A proline at the start of a helix, with a leucine, an arginine and several glutamates nearby, marks this site on the DUF4890 domain-containing protein from Adhaeribacter.

Target sequence: MKNLIFTFALILALTSGSAFAQSGNLDSRVANTTREMSAQLGLNESEYIKLKALNRERFSKAAQITSMYSNDVAMREMKLNELQNSFETELRAFLNPKQLESYAAYKESNASFTAFSDEEKK

The binder is a nanobody, with three variable loops (CDR1, CDR2 and CDR3) on a supporting framework.

Starting sequence: QVQLQESGGGLVQPGGSLRLSCAASGLISDNYLMSWYRQAPGKERELVATTYIPTDSTQYADSVKGRFTISRDNAKNTVSLQMNSLKPEDTAVYYCNLVEFLPGKALRYWGQGTQVTVSS

Predicted starting complex, target first:
Amino acid sequence: MKNLIFTFALILALTSGSAFAQSGNLDSRVANTTREMSAQLGLNESEYIKLKALNRERFSKAAQITSMYSNDVAMREMKLNELQNSFETELRAFLNPKQLESYAAYKESNASFTAFSDEEKK
Amino acid sequence: QVQLQESGGGLVQPGGSLRLSCAASGLISDNYLMSWYRQAPGKERELVATTYIPTDSTQYADSVKGRFTISRDNAKNTVSLQMNSLKPEDTAVYYCNLVEFLPGKALRYWGQGTQVTVSS
């Protein structure tokens, strides 16, 4: 997992903290990740809006899963993998083949893109 | 493990045509992209044409639009690149590339490349 998400102070953590701090970090993380991905994928405005909504949904759900299954690593990993697969299915529905190629390259080079929580087990 | 085998390169005069073919074996799923890249001496490898298998959608580099056509064999994991109206600028090693989308990851595979030379 992890691909990790960070602003500098929360660089390696997706753990829940204070709800207010996590909400502010969520919005910033969504915005930063969406801008980075849009630059790599060459998204138009409509595609950007869709991606931003998908990123908000997946980061929010990832935080919920991490909190809900904090004591069950196997279930947490399974639920995060299901979430990632769902996100990618929706993403592939609106990208053209060139953008899909760019997405694959982005995934290969950017571990923070795919991580939700880094404490992993395997 | 996926393996890619290109064929069809060669020497051709300007204005001529070639058809490249790429066969893939060892695929786990049908959720993949197949692409042609090319690399001319001293230049970076560049995307030429790509197709996403589940939707049959295609994209081309601007420099080849209207001259090159990517297509696939519906019964096989093979794609072809029909190259018409070839120019000296099309001289390069052409590489087949496949990206397989699996749960939680994307796996990239390259062929060995096939030389295309456009020269009088």
């Amino acid at each position: 997992m992890k691909n990790l998400i960070f602003t500098f102070a929360l660089i390696l953590a997706l753990t829940s903290g204070s709800a207010f701090a996590q909400s502010g970090n969520l919005d910033s993380r969504v915005a930063n990740t969406t801008r980075e991905m849009s630059a790599q994928l060459g998204l138009n405005e409509s595609e950007y809006i869709k991606l931003k909504a998908l990123n908000r949904e997946r980061f929010s759900k990832a935080a919920q899963i991490t909190s809900m299954y904090s004591n069950d690593v196997a279930m947490r990993e399974m639920k995060l993998n299901e979430l990632q697969n769902s996100f990618e299915t929706e993403l592939r529905a609106f990208l053209n083949p060139k953008q899909l190629e760019s997405y694959a390259a982005y995934k290969e080079s950017n571990a923070s893109f795919t991580a939700f929580s880094d404490e992993e087990k395997k | 493990q996926v393996q890619l085998q290109e064929s069809g390169g060669g020497l051709v005069q300007p204005g001529g045509s070639l058809r490249l073919s790429c066969a893939a074996s060892g695929l786990i799923s049908d959720n993949y992209l197949m692409s042609w890249y090319r690399q001319a001496p001293g230049k970076e490898r560049e995307l030429v044409a790509t197709t996403y298998i589940p939707t049959d959608s295609t994209q081309y580099a601007d420099s080849v639009k209207g001259r090159f056509t990517i297509s696939r064999d519906n019964a096989k994991n093979t794609v072809s690149l029909q190259m018409n109206s070839l120019k000296p600028e099309d001289t390069a090693v052409y590489y087949c590339n496949l990206v397989e989308f699996l749960p939680g990851k994307a796996l990239r595979y390259w062929g060995q490349g096939t030389q295309v030379t456009v020269s009088s």

All structures and effects on binding described here come from computation rather than experiment. Residues are numbered sequentially along each chain, not by an antibody convention. Each trial edits the parent sequence, meaning the best design up to that point, and is compared with it.

Problem: What does Thr50Asp, in the binder's CDR2, do to predicted binding?

Solution: It causes a large predicted loss. The threonine rests against target Pro97, whereas the aspartate variant has no reliable placement on the target. A plausible reason is the cost of burying a negative charge beside a nonpolar ring, with target Glu101 nearby.

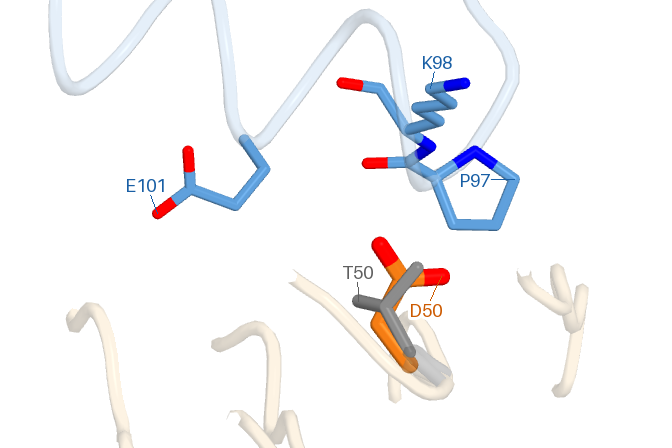
Thr50Asp overlaid on the parent's pose near target Pro97, Lys98 and Glu101, with the old side chain gray, the new one orange and target residues blue. In every panel, a dashed line is a polar contact in that particular model; the discussion ignores those that don't recur across predictions.

Problem: How does Glu100Leu, in CDR3, fare?

Solution: Predicted binding is about the same, and the parent sequence stays. Neither side chain keeps a steady contact with the target, which may be why removing the charge matters little. Elsewhere, binder Tyr37 now leans against target Glu101, its hydrogen-bond partner in the parent.

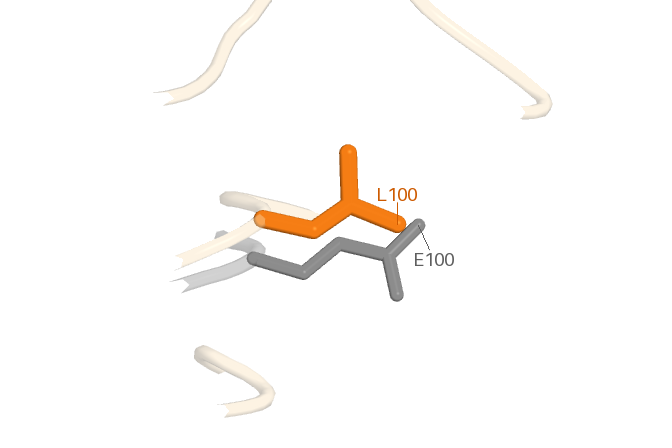
Glu100Leu, with no target residue close enough to draw.

Problem: What follows from adding a hydroxyl to CDR3 with Ala106Ser?

Solution: The variant is level by the score and is not kept. Alanine sits against target Ala104, while serine only grazes target Lys107 and finds no hydrogen bond across the interface.

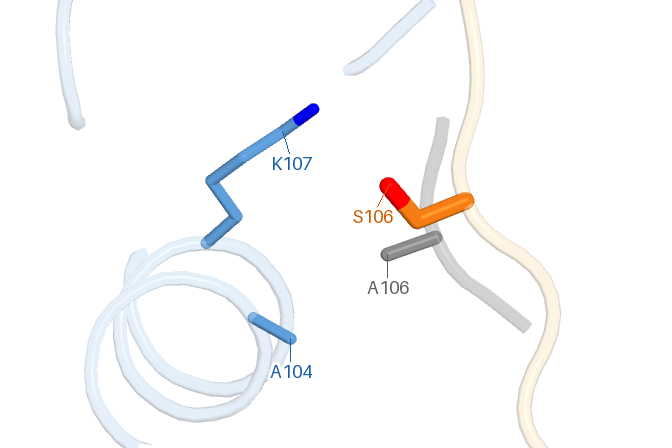
Ala106Ser beside target Ala104 and Lys107.

Problem: How does Leu33Phe/Ser57Lys/Pro103Thr, one edit in each loop, compare?

Solution: It is predicted to bind far worse. In the parent, Leu33 nestles among target Pro97, Leu100 and Glu101, Ser57 meets Pro97, and Pro103 brushes target Asn85. The variant cannot be placed with confidence. Phenylalanine might crowd the leucine's space, or lysine might be unwelcome near target Lys98, but the effects cannot be separated.

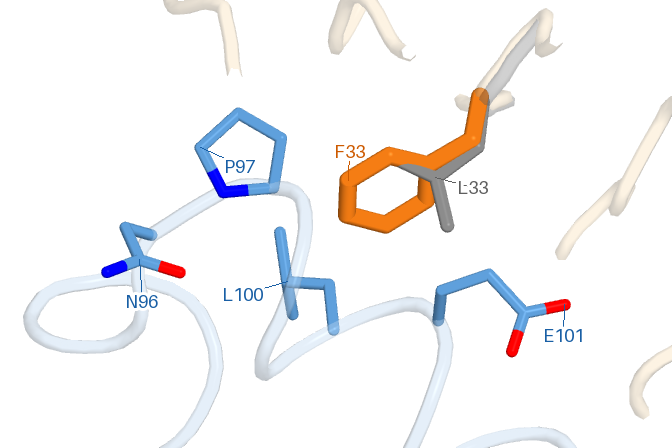
Leu33Phe overlaid on the parent's pose, with target Asn96, Pro97, Leu100 and Glu101.

Problem: What happens when Thr50Tyr puts an aromatic ring in CDR2?

Solution: Predicted binding is much weaker. Threonine's contact with target Pro97 gives way to an uncertain binding arrangement. Tyrosine is uncharged but much larger, which suggests that room beside the proline is limited.

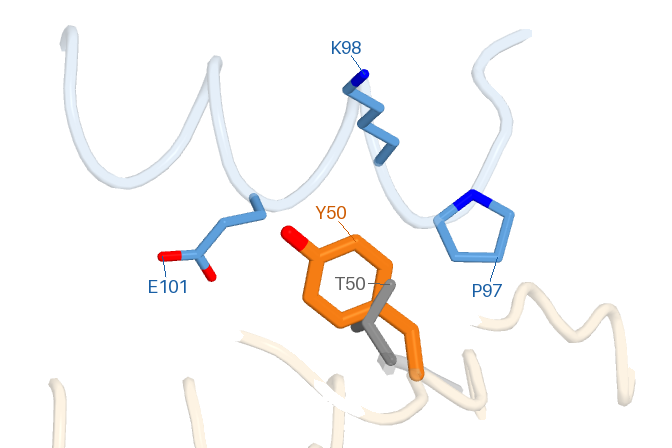
Thr50Tyr with target Pro97, Lys98 and Glu101.

Problem: Where does Thr50Ile/Phe101Trp/Gly104Ala, spanning CDR2 and CDR3, stand?

Solution: It is predicted to bind about as well as the parent sequence, which is retained. Binder Ile50 keeps the contact with target Pro97 and also reaches Glu101. Binder Trp101 lies against target Leu100, whereas phenylalanine meets Arg92 and Ala104. Binder position 104 keeps its backbone hydrogen bond to target Asn85. Isoleucine, branched like threonine, seems to fit where aspartate and tyrosine do not, although opposing effects could cancel here.

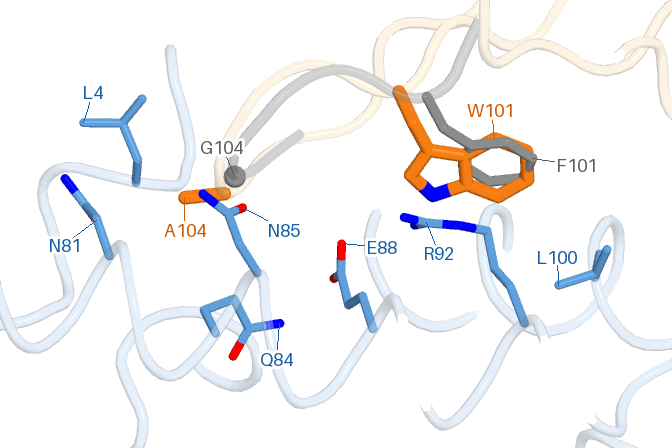
Phe101Trp/Gly104Ala among target residues including Asn85, Glu88, Arg92 and Leu100.

Problem: What does the CDR3 edit Pro103Thr do alone?

Solution: It brings a predicted gain and enters the parent sequence. Proline scarcely reaches target Asn85, but threonine fits against Gln84 and Asn85 and hydrogen-bonds to the latter. A small polar residue suits these amides, and removing the proline ring may also let the loop adjust.

Elsewhere, the backbone of binder Gly104 gains a hydrogen bond to target Glu88, binder Gln59 gains one to the backbone of target Lys98, and binder Phe101 reaches target Leu100. The earlier loss with Leu33Phe/Ser57Lys/Pro103Thr therefore probably stems from one or both of the other edits.

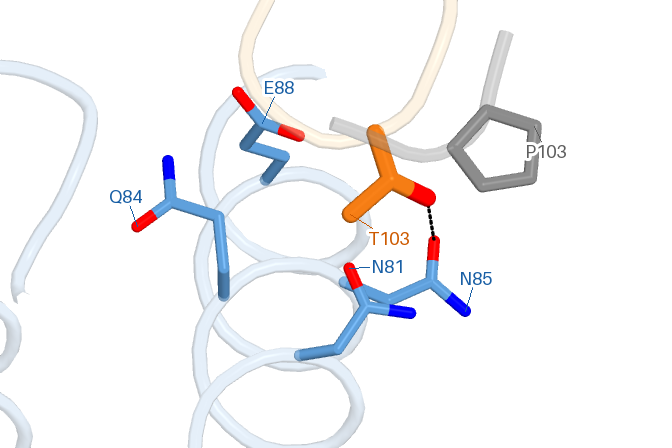
Pro103Thr with target Asn81, Gln84, Asn85 and Glu88.

Problem: What is the effect of Leu33Met/Gln59Val/Thr103Ala, across all three loops?

Solution: The variant is far inferior by the score, with no dependable bound structure. In the parent, Gln59 lies along target Asn96, Pro97 and Lys98 and bonds to the Lys98 backbone. Valine's side chain cannot make that hydrogen bond, nor can alanine's bond to target Asn85, and methionine changes the shape presented to Pro97, Leu100 and Glu101. Any of these could contribute.

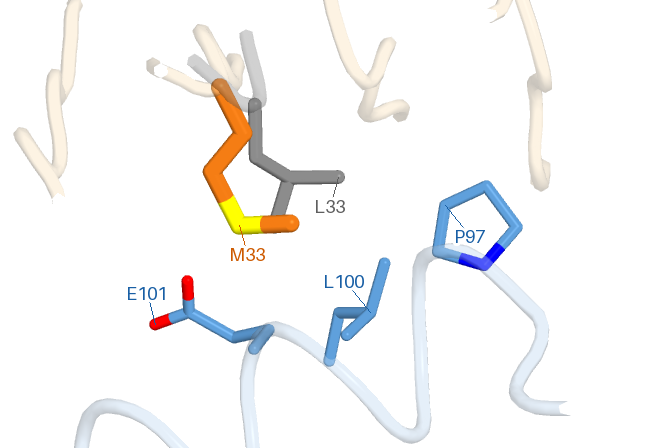
Leu33Met with target Pro97, Leu100 and Glu101.

Problem: How does the design respond to Leu102Asn/Thr103Lys/Arg108Lys, all in CDR3?

Solution: The predicted loss is large, and the variant's position on the target is uncertain. The parent's Leu102 only skims target Glu88 and Lys107, but its Thr103 bonds to Asn85 and its Arg108 forms salt bridges with target Glu101 and Glu108. Lysine may be too long at binder position 103, and at 108 it keeps the charge without arginine's broad hydrogen-bonding head. No single cause is isolated.

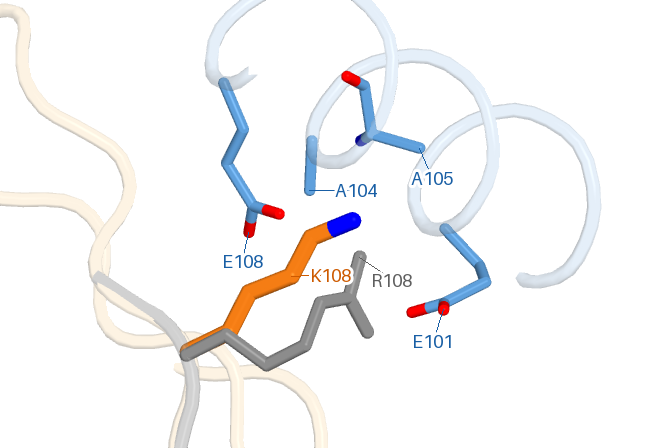
Arg108Lys overlaid on the parent's pose, with target Glu101, Ala104, Ala105 and Glu108.

Problem: What comes of removing a CDR2 hydroxyl with Tyr52Phe?

Solution: Predicted binding is essentially unchanged, and tyrosine stays. The hydrogen bond to target Arg92 disappears, but the ring still rests on Arg92 and Leu100. Binder Asn31 and Phe101 gain contacts with target Arg92 and Tyr103 respectively, and the binder's Gly104 backbone bonds to target Lys107. Either the ring matters more than its hydroxyl, or these additions compensate.

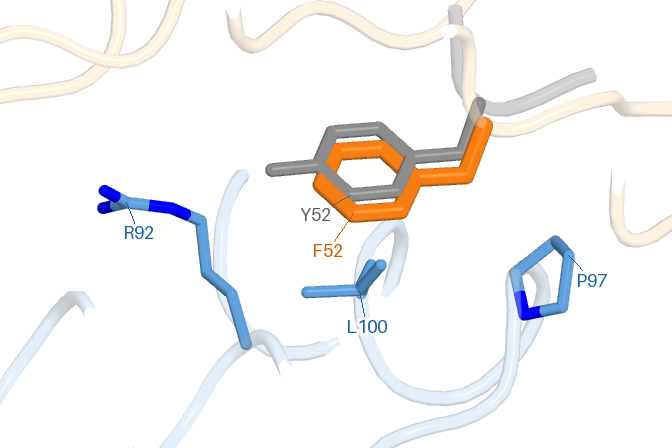
Tyr52Phe with target Arg92, Pro97 and Leu100.

Problem: How does Ala106Val, in CDR3, compare with the parent sequence?

Solution: It is superior by the score and is carried forward. Alanine reaches only target Ala104, while valine also meets Lys107 and Glu108. Binder Phe101 picks up target Tyr103 as well. Even charged residues have hydrocarbon stems that a nonpolar group can cover. Since serine here changes little, the added nonpolar bulk is the likely benefit.

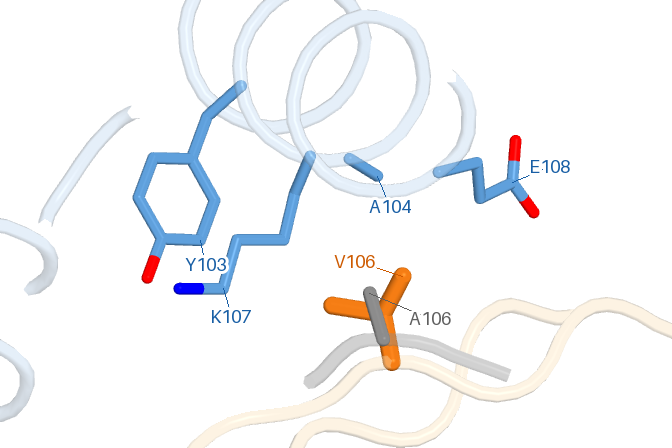
Ala106Val with target Tyr103, Ala104, Lys107 and Glu108.

Problem: What does Leu33Trp/Phe101Glu/Arg108Glu, in CDR1 and CDR3, do?

Solution: Predicted binding is far weaker, and no convincing complex emerges. The parent's Phe101 touches target Arg92, Leu100 and Tyr103, and glutamate removes that aromatic surface. Arg108Glu replaces salt bridges with likely repulsion from target Glu101 and Glu108, while tryptophan may overfill the leucine's place by target Pro97. Each explanation is plausible, but none is tested alone.

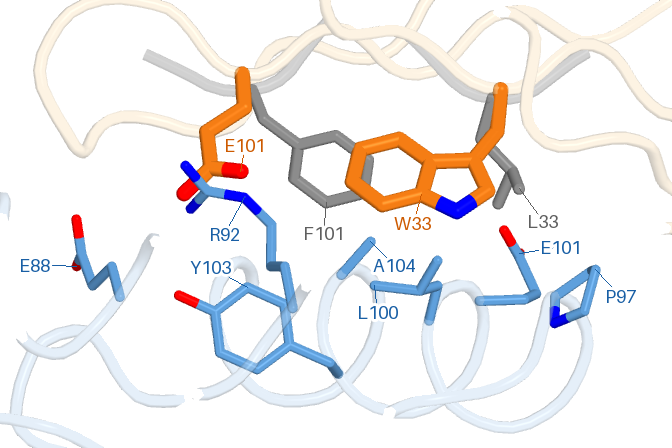
Leu33Trp/Phe101Glu overlaid on the parent's pose, with target residues including Arg92, Pro97, Leu100, Glu101 and Tyr103.

Problem: What is the outcome of Asn31Arg, in CDR1?

Solution: The variant is predicted to bind much worse. Asparagine makes only glancing contact with target Arg92, and arginine brings a second positive charge close to it, so repulsion is the likely cause. Binder Tyr52 gains a contact with target Pro97, while binder Phe101 loses target Tyr103.

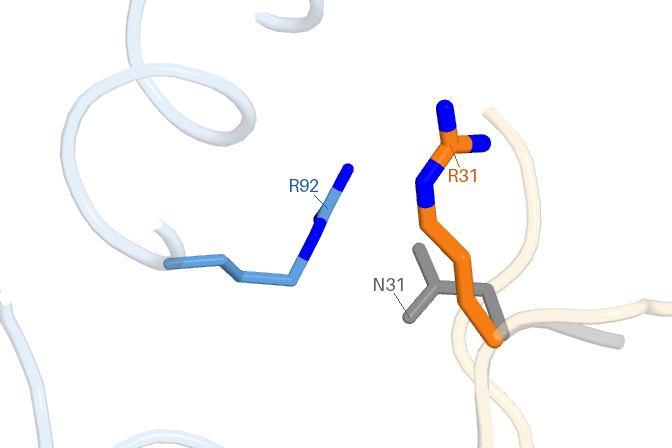
Asn31Arg beside target Arg92.

Problem: How does Asn31Leu/Ser57Ile/Glu100Leu, one edit per loop, fare?

Solution: Predicted binding is stronger, and all three edits join the parent sequence. Like the residues they replace, binder Leu31 grazes target Arg92, Ile57 rests on target Pro97, and binder Leu100 has no lasting contact. Binder Phe101 loses target Tyr103, and binder Arg108 loses its close packing with target Glu108 while keeping the salt bridge.

These contacts do not explain the gain. Isoleucine may suit the proline ring better than serine does, but only Glu100Leu has been tried alone, with little effect on an earlier parent.

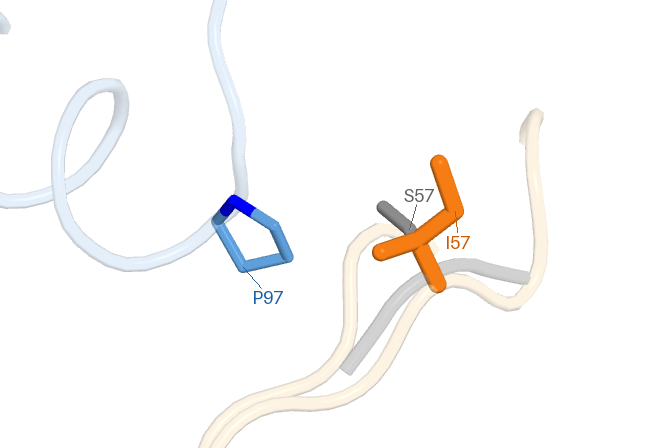
Ser57Ile beside target Pro97.

Problem: What happens when Asp56Gly removes a side chain from CDR2?

Solution: There is no clear predicted gain or loss, so aspartate stays. Neither residue holds a contact with the target, although binder Arg108 again settles against target Glu108.

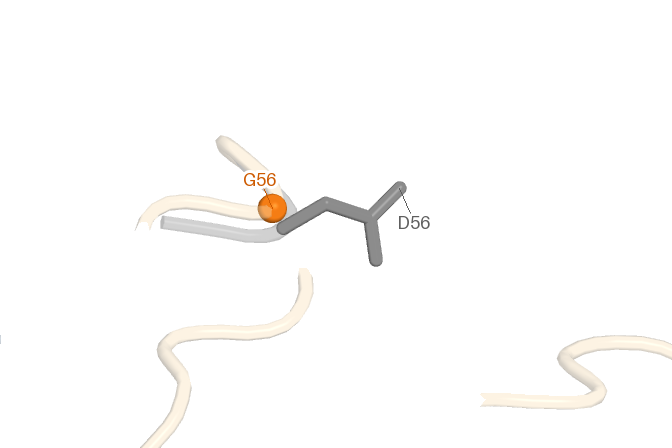
Asp56Gly, with no target residue near enough to show.

The best design overall carries Asn31Leu/Ser57Ile/Glu100Leu/Pro103Thr/Ala106Val. It is predicted to bind far better than the starting nanobody, and its interface is modelled with confidence.

Final sequence: QVQLQESGGGLVQPGGSLRLSCAASGLISDLYLMSWYRQAPGKERELVATTYIPTDITQYADSVKGRFTISRDNAKNTVSLQMNSLKPEDTAVYYCNLVLFLTGKVLRYWGQGTQVTVSS

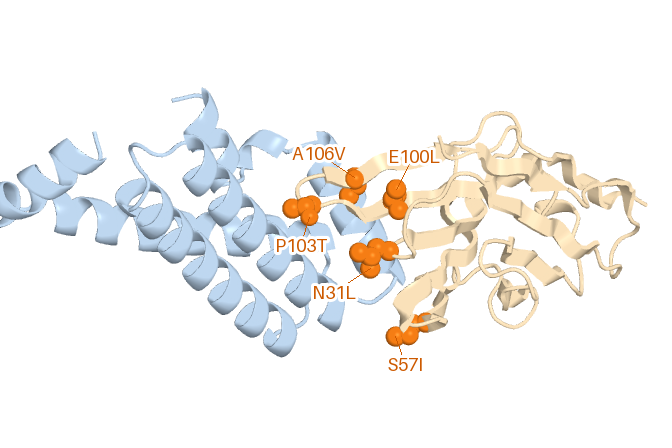
The whole final complex, with the target pale blue, the binder pale orange and side chains that differ from the start as orange spheres.

The predictions favor a binder that surrounds target Pro97 with uncharged side chains of moderate size: Leu33, Thr50, Ile57 and Gln59. Hydrogen bonds border this patch, from binder Gln59 and the Tyr60 backbone to target Lys98, and from framework Tyr37 to target Glu101. Aromatic rings at binder positions 52 and 101 cover target Arg92 and Leu100, and the hydroxyl at 52 appears dispensable.

In CDR3, single edits support a small hydrogen-bonding residue, threonine, at 103 facing target Gln84 and Asn85, and a branched nonpolar one, valine, at 106 against target Ala104, Lys107 and Glu108. Binder Val99 also covers target Ala104, and binder Arg108 pairs with target Glu101 and Glu108, though neither is tested alone.

The predictions disfavor aspartate or a bulky ring at binder position 50, and arginine at 31 beside target Arg92. Combinations that replace binder Leu33, Thr103 or Arg108 all bring large predicted losses, so these residues are best retained until single edits show what each can tolerate.